Editing a nanobody against Acinetobacter ADP-ribosyl-(dinitrogen reductase) hydrolase

The target is ADP-ribosyl-(dinitrogen reductase) hydrolase from Acinetobacter: MDVEEPALKFVFSPKISTKLADENHNVSEQEVREAFFNSDGRSLIDPREKHKTNPPTLWFVSETNKGRILKVCYVFDGEHTVYVKTAYEATDNIIRIFEKYSN

The starting nanobody, numbered sequentially rather than by an antibody scheme: QVQLVESGGGVVQAGGSLRLSCAASGSISNAFTLAWYRQAPGNVRRLVAAIIVRADATNYEDSVRGRFTISRDNAENTVSLQMNSLKPEDTAIYYCNVLFLRRGQGSSYESWGQGTQVTVSS

The predicted pose of the binder on its target:
């Protein structure tokens, strides 16, 4: 019987940790994890980011446990590691775009 | 947990093709990742191909890109790997893998198959 360990690992670089904590974002690492695990929809590929990252940057909209609605951008290595690129409160327009294309 | 059973392995001449299949005992439509890994003798198990389910996107090891295609069938709960232009260095045990998220617990887990042997003769 395997000890229950999380198979999925989240990485926040020091630059990203600083950015998320700043006044313009004000998002904790825990809120990002909550939004990720509370999501049951698709993640979208940003075509403009396709040329800047390989694998491409993905994003989604989801709620924290307290109901704060976040846009989360990340890169996934295809195995076990999520590299968080940014997160911030989702605008109404971002929510509308996400809902249109994620279903 | 979901159980995975691979099939379709065997012995094939270099340049040939094989299609591996992975049957899941339950739904894979809500998986986070569906993947094939392989382990050659004396080496560690490494990723061959993955479907990132939420993005409906694929990722391939460089040495197989253009030759291998991963696919899924949600209705049949299967993951497949079409392997074309096979080379002796593709010889390995191939393993199916599914990664899930546990929404209510904020955690993740994996399931692995027992593996199927692919041997490519020159």

Every structure and effect described here comes from modelling the complex and scoring its interface, not from measurement.

1. What do T33→L in CDR1 and A55→E in CDR2 do to the starting design? Prediction: The variant binds far more weakly in the model, so the start remains the working design. Before the edits, T33 grazes target F76 and A55 rests against target L58. The variant cannot be placed with confidence, so its contacts are unknown. A charge beside that leucine may be costly, but the bulkier side chain at 33 could also be responsible.

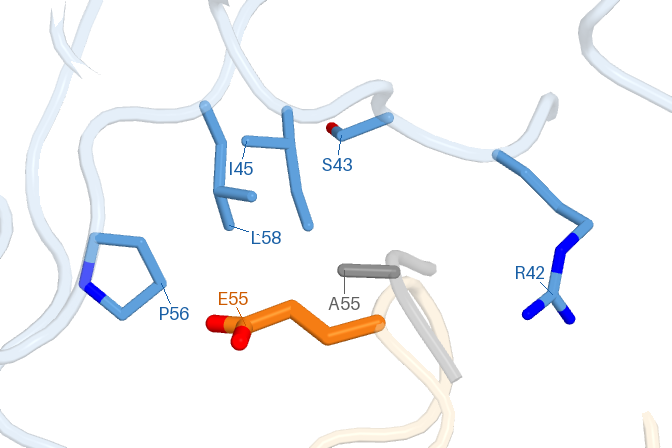
A55→E, with the old side chain in gray, the new one in orange, and target R42, S43, I45, P56 and L58 in blue. Each close-up shows one of several predicted models, with close polar atoms joined by dashes; the description keeps to bonds found in a majority of the models.

2. How does the working design respond to A55→L in CDR2 and G106→S in CDR3? Prediction: Affinity is expected to decrease, and neither edit is kept. L55 lies against target L58 as alanine does, while S106 meets target F37 and hydrogen-bonds to Q30. Elsewhere, binder Y37 gains a hydrogen bond to target E79, but binder R103 and S108 lose packing against target D40 and A7. These mixed changes do not clearly explain the decline.

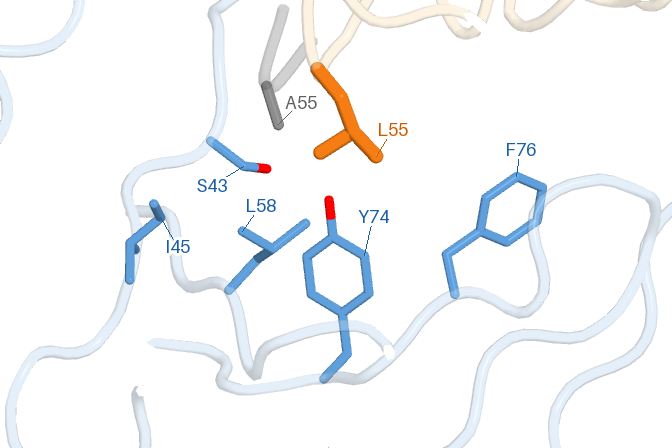
A55→L among target S43, I45, L58, Y74 and F76.

3. What follows from A50→S in CDR2 with G106→L in CDR3? Prediction: The pair is predicted to boost binding, and both edits enter the working design. A50 only brushes target G78, whereas the serine hydroxyl hydrogen-bonds to its backbone. L106 lies along R33, E34 and F37 of a target helix that glycine hardly reaches. Binder R54 also gains a salt bridge to target D40, though it comes near the like charge of target R42. Either edit could account for the gain.

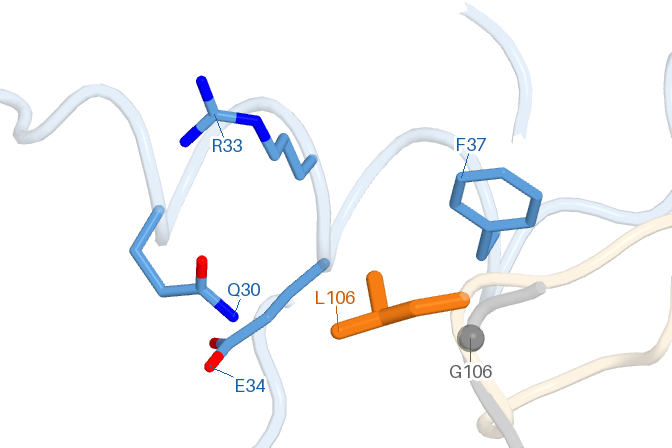
G106→L beside target Q30, R33, E34 and F37.

4. What happens with L99→P and S108→G, both in CDR3? Prediction: Computed affinity decreases sharply, and the working design stands. L99 normally sits against target L8, and S108 skims target E5, P6, L8 and F37. No reliable pose emerges for the variant. Proline restricts the backbone and removes an amide hydrogen, while glycine adds flexibility, so the pair may disturb the shape of CDR3.

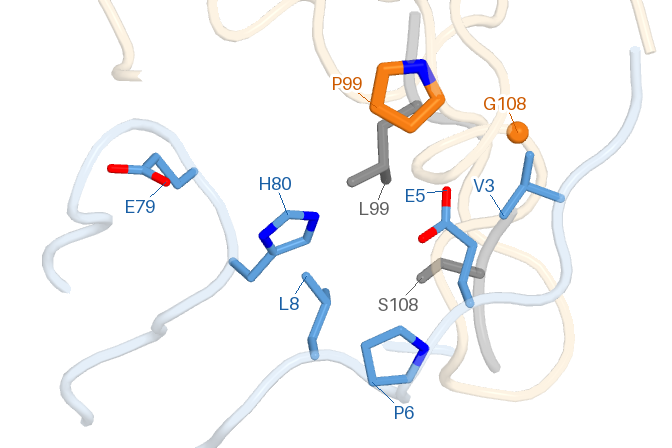
L99→P and S108→G, laid onto the earlier design's pose, near target E5, P6, L8, E79 and H80.

5. Do the CDR3 edits L106→M and E110→Y make a difference? Prediction: Modelled affinity is essentially unchanged, and the edits are not carried forward. Methionine, also flexible and nonpolar, covers the same target R33, E34 and F37 as leucine. E110 hydrogen-bonds to and rests on target H80, whereas Y110 leans on target E5. One contact may simply compensate for the other.

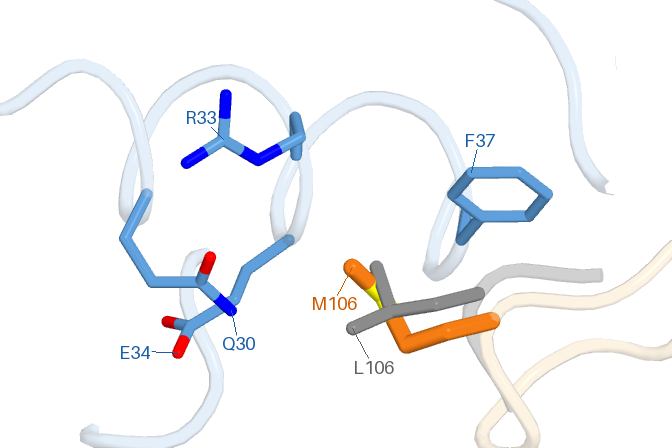
L106→M next to target Q30, R33, E34 and F37.

6. How does a variant with R54→Y in CDR2 and G104→Y in CDR3 fare? Prediction: It is a much poorer predicted binder and is set aside. R54 has a salt bridge to target D40, a backbone-to-backbone hydrogen bond with target S43 and a hydrogen bond to the backbone of target N103. Y54 only lies against target G41 and R42. Y104 makes fuller contact with target N38 than glycine does. Losing the polar links is a plausible cause, though CDR3 may also need the flexibility of G104.

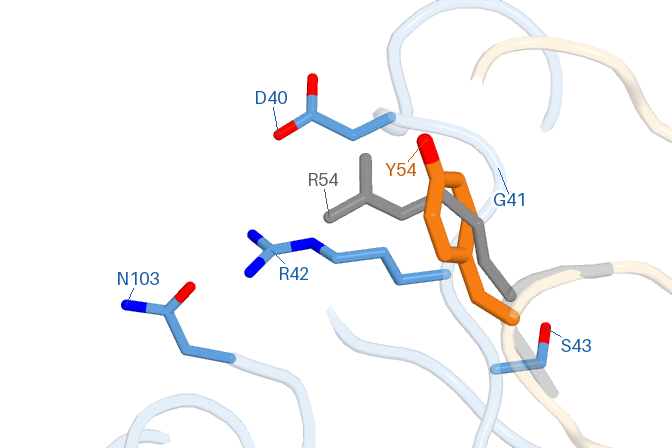
R54→Y with target D40, G41, R42, S43 and N103.

7. What is the effect of S107→F and S108→Y in CDR3? Prediction: The variant is inferior by the score, so both serines stay. They touch the target only lightly, whereas F107 reaches target E5 and A7, and Y108 contacts target P6, A7, L8 and H80, with a backbone hydrogen bond to P6. However, the pose shifts, and binder S50 and R54 lose their bonds to target G78, D40 and S43. The rings may gain their contacts at the expense of CDR2.

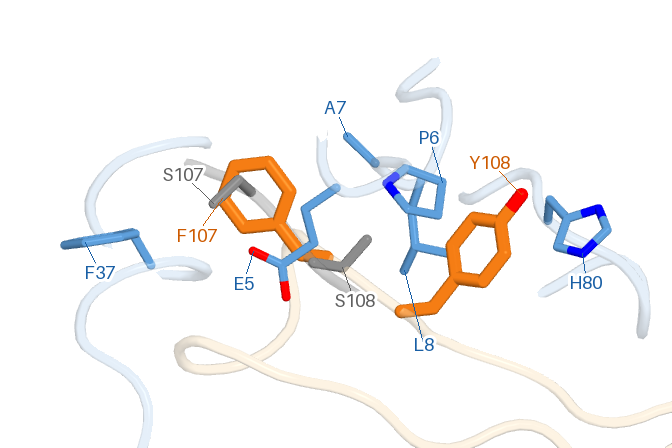
S107→F and S108→Y alongside target E5, P6, A7, L8, F37 and H80.

8. What about F32→L in CDR1 together with N59→S in CDR2? Prediction: This variant is predicted to bind more weakly and is dropped. L32 meets the same target L8, F36 and F76 as phenylalanine, but has less surface to offer. N59 hydrogen-bonds to the backbone of target D77 and rests on G78, while the shorter serine holds no lasting contact. The pose also moves, and binder R54 loses its salt bridge. Either smaller side chain could loosen the fit.

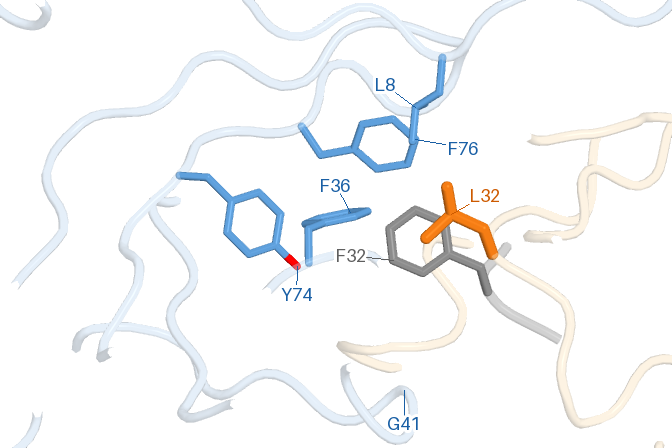
F32→L among target L8, F36, G41, Y74 and F76.

9. Where do L101→S and L106→I in CDR3 lead? Prediction: They are predicted to diminish binding greatly, and both leucines remain. L101 sits against target F36 and F37, and L106 against target R33, E34 and F37. The variant's placement is too uncertain to give contacts. Putting a small polar group beside two aromatic rings seems the likelier problem, although isoleucine at 106 is not tested alone.

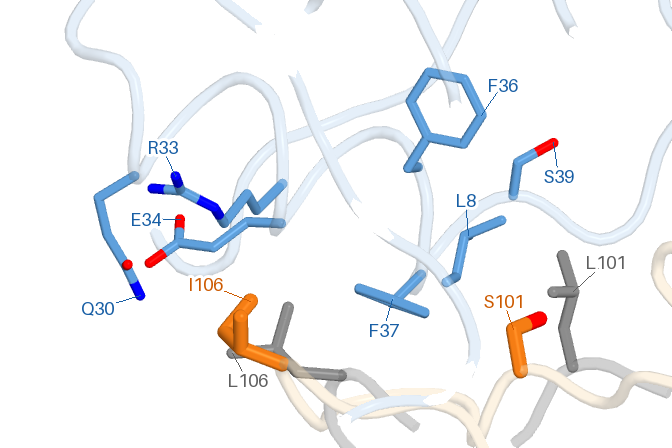
L101→S and L106→I near target L8, R33, E34, F36 and F37.

10. What comes of L99→V and Y109→V in CDR3? Prediction: Modelled affinity decreases, and the working design is unchanged. The shorter valine at 99 loses leucine's contact with target L8. Binder E110 also stops packing against target H80, and binder R54 loses its salt bridge. Position 109 has no lasting target contact with either side chain, so any effect there is probably indirect. Reach at 99 may matter.

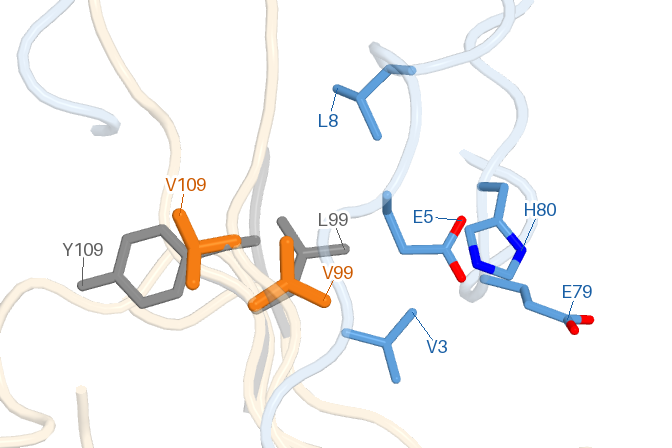
L99→V and Y109→V with target V3, E5, L8, E79 and H80.

11. How do T58→Q in CDR2 and L106→Y in CDR3 compare with the working design? Prediction: The variant is about level by the score and is not adopted. Neither residue at 58 engages the target steadily. Y106 keeps contact with target E34 and F37, gives up R33 and hydrogen-bonds to target N65. This part of the helix seems to accept a ring as readily as an aliphatic chain.

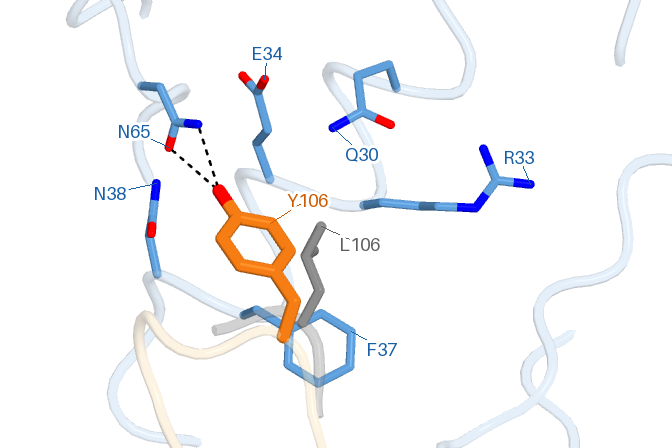
L106→Y beside target R33, E34, F37, N38 and N65.

12. What do S50→N and I52→V in CDR2 bring? Prediction: The result is a far poorer predicted binder, and both edits are discarded. N50 still hydrogen-bonds to the backbone of target G78, and V52 still touches target F76, so the direct contacts do not explain the drop. Binder framework residues Y37 and L47 lose packing against target E79 and G78, and binder R54 loses its salt bridge. The altered side-chain sizes may change how the nanobody seats on this target loop.

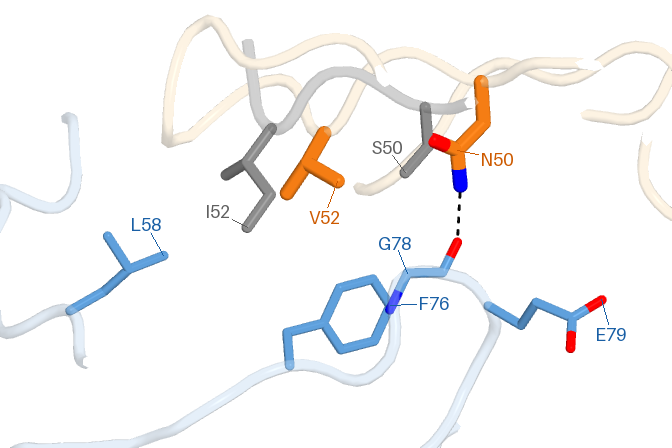
S50→N and I52→V by target L58, F76, G78 and E79.

13. What happens when A57→V in CDR2 accompanies L99→I in CDR3? Prediction: The variant is predicted to bind more tightly and becomes the working design. A57 only grazes target L58, whereas V57 settles against target I45. I99 keeps the contact with target L8 and adds A7. Both edits extend nonpolar contact, which plausibly explains the gain, but this variant does not separate them.

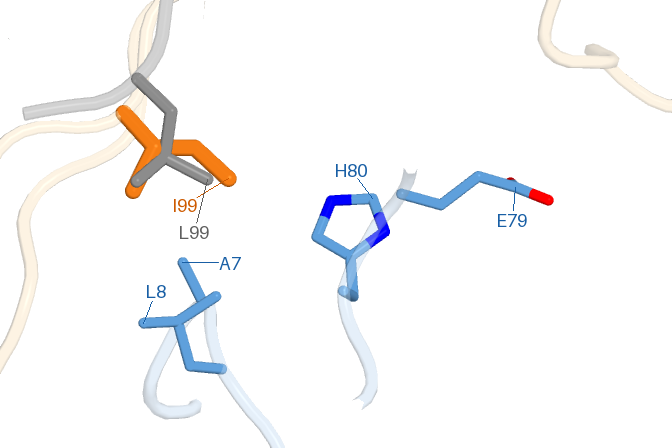
L99→I near target A7, L8, E79 and H80.

14. What if I99→L and L106→G restore two starting residues in CDR3? Prediction: Expected affinity holds about steady, and the working design keeps I99 and L106. Here L99 reaches target A7 and L8 just as isoleucine does. G106 loses target E34 and only brushes F37, and binder F32 loses target L8. Unless the two edits offset each other, this suggests that S50 and V57 matter more to the earlier gains than their partner edits.

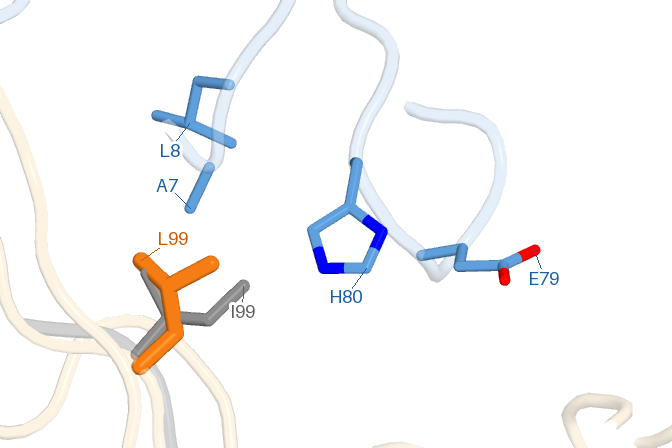
I99→L with target A7, L8, E79 and H80.

15. How does the nanobody respond to I52→K and V57→N in CDR2? Prediction: It is far inferior by the score, and the edits are not kept. I52 and V57 provide nonpolar contacts with target F76 and I45, respectively, and the variant has no dependable pose. Burying a charge or an amide against these hydrophobic residues would probably cost favorable interactions with water and give little in return.

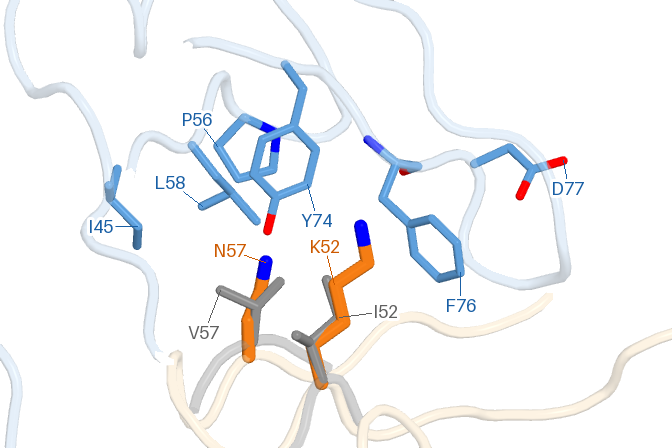
I52→K and V57→N, laid onto the earlier design's pose, among target I45, P56, L58, Y74, F76 and D77.

16. What results from A55→L in CDR2 with R103→W in CDR3? Prediction: Computed affinity decreases steeply, so the working design stays. L55 adds target L58 to alanine's contact with S43. W103 retains arginine's packing and hydrogen bond at target N38, and touches D40 in place of S39. Meanwhile, binder R54 loses both its salt bridge and its hydrogen bond to target D40, and binder L47 leaves target G78. Both variants with L55 fare poorly, so it may be too bulky, but each carries a second edit.

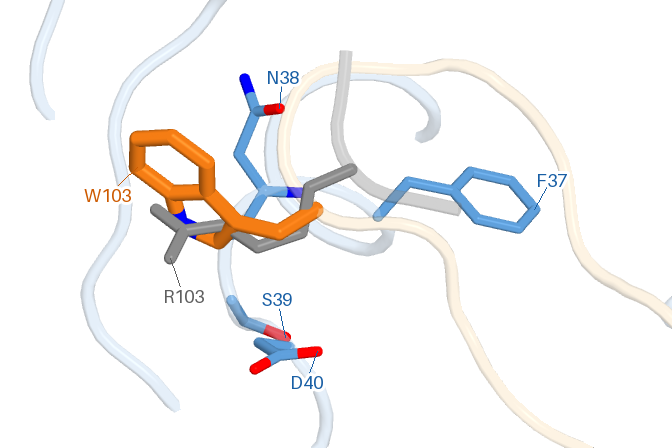
R103→W next to target F37, N38, S39 and D40.

17. What is the outcome of A55→P in CDR2 and I99→R in CDR3? Prediction: Modelled affinity increases, and both edits join the working design. Where alanine meets only target S43, P55 fits against S43, L44, I45 and L58, and its compact ring may also steady CDR2. R99 keeps target L8, perhaps through its aliphatic stem, but loses A7. Binder Y37 gains a hydrogen bond to target E79, and binder I52 reaches target L58. The gain, which cannot be assigned to one edit, comes despite losses that include the salt bridge from binder R54 to target D40.

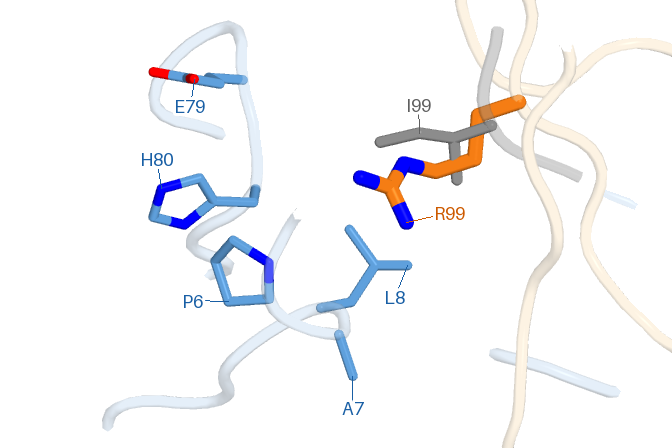
I99→R beside target P6, A7, L8, E79 and H80.

The best design overall carries A50→S, A55→P, A57→V, L99→R and G106→L. It is a far better predicted binder than the start, and its interface is modelled with confidence.

Its sequence is: QVQLVESGGGVVQAGGSLRLSCAASGSISNAFTLAWYRQAPGNVRRLVASIIVRPDVTNYEDSVRGRFTISRDNAENTVSLQMNSLKPEDTAIYYCNVRFLRRGQLSSYESWGQGTQVTVSS

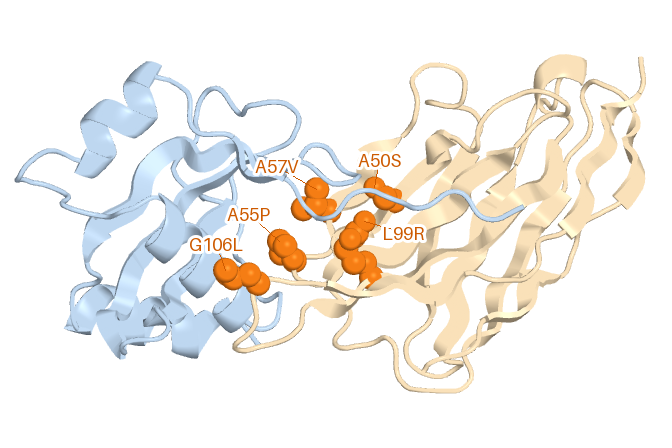
The whole final complex, with the target in pale blue, the binder in pale orange and the side chains that differ from the start as orange spheres.

What does this target want from a binder? The predictions favor well-fitted nonpolar side chains over its hydrophobic surface. Binder F32 covers target L8, F36 and F76, binder I52 meets target L58 and F76, and binder L101 lies on target F36 and F37. Compact residues, proline at 55 and valine at 57, suit the patch around target I45.

Around that core, the predictions favor hydrogen bonds to the target's backbone: from binder S50 to G78, from binder R54 to D40 and S43, and from binder R103 to N38. The framework contributes too, with binder Y37 and L47 meeting target E79. The R54 salt bridge disappears in several poorer variants, but the best design also lacks it, so it appears dispensable. Binder position 99 accepts leucine, isoleucine or arginine, all of which reach target L8. Position 106 is permissive, with leucine, methionine, tyrosine and glycine appearing in comparable designs.

The predictions argue against charged or polar replacements at binder positions 52, 55, 57 and 101, smaller side chains at 32, 52 and 59, and proline or valine at 99. They also disfavor asparagine at 50, leucine at 55 and new aromatic rings at 54, 103, 104, 107 and 108, even where these add contacts. Because every variant pairs two edits, these cautions apply most firmly to the combinations tried.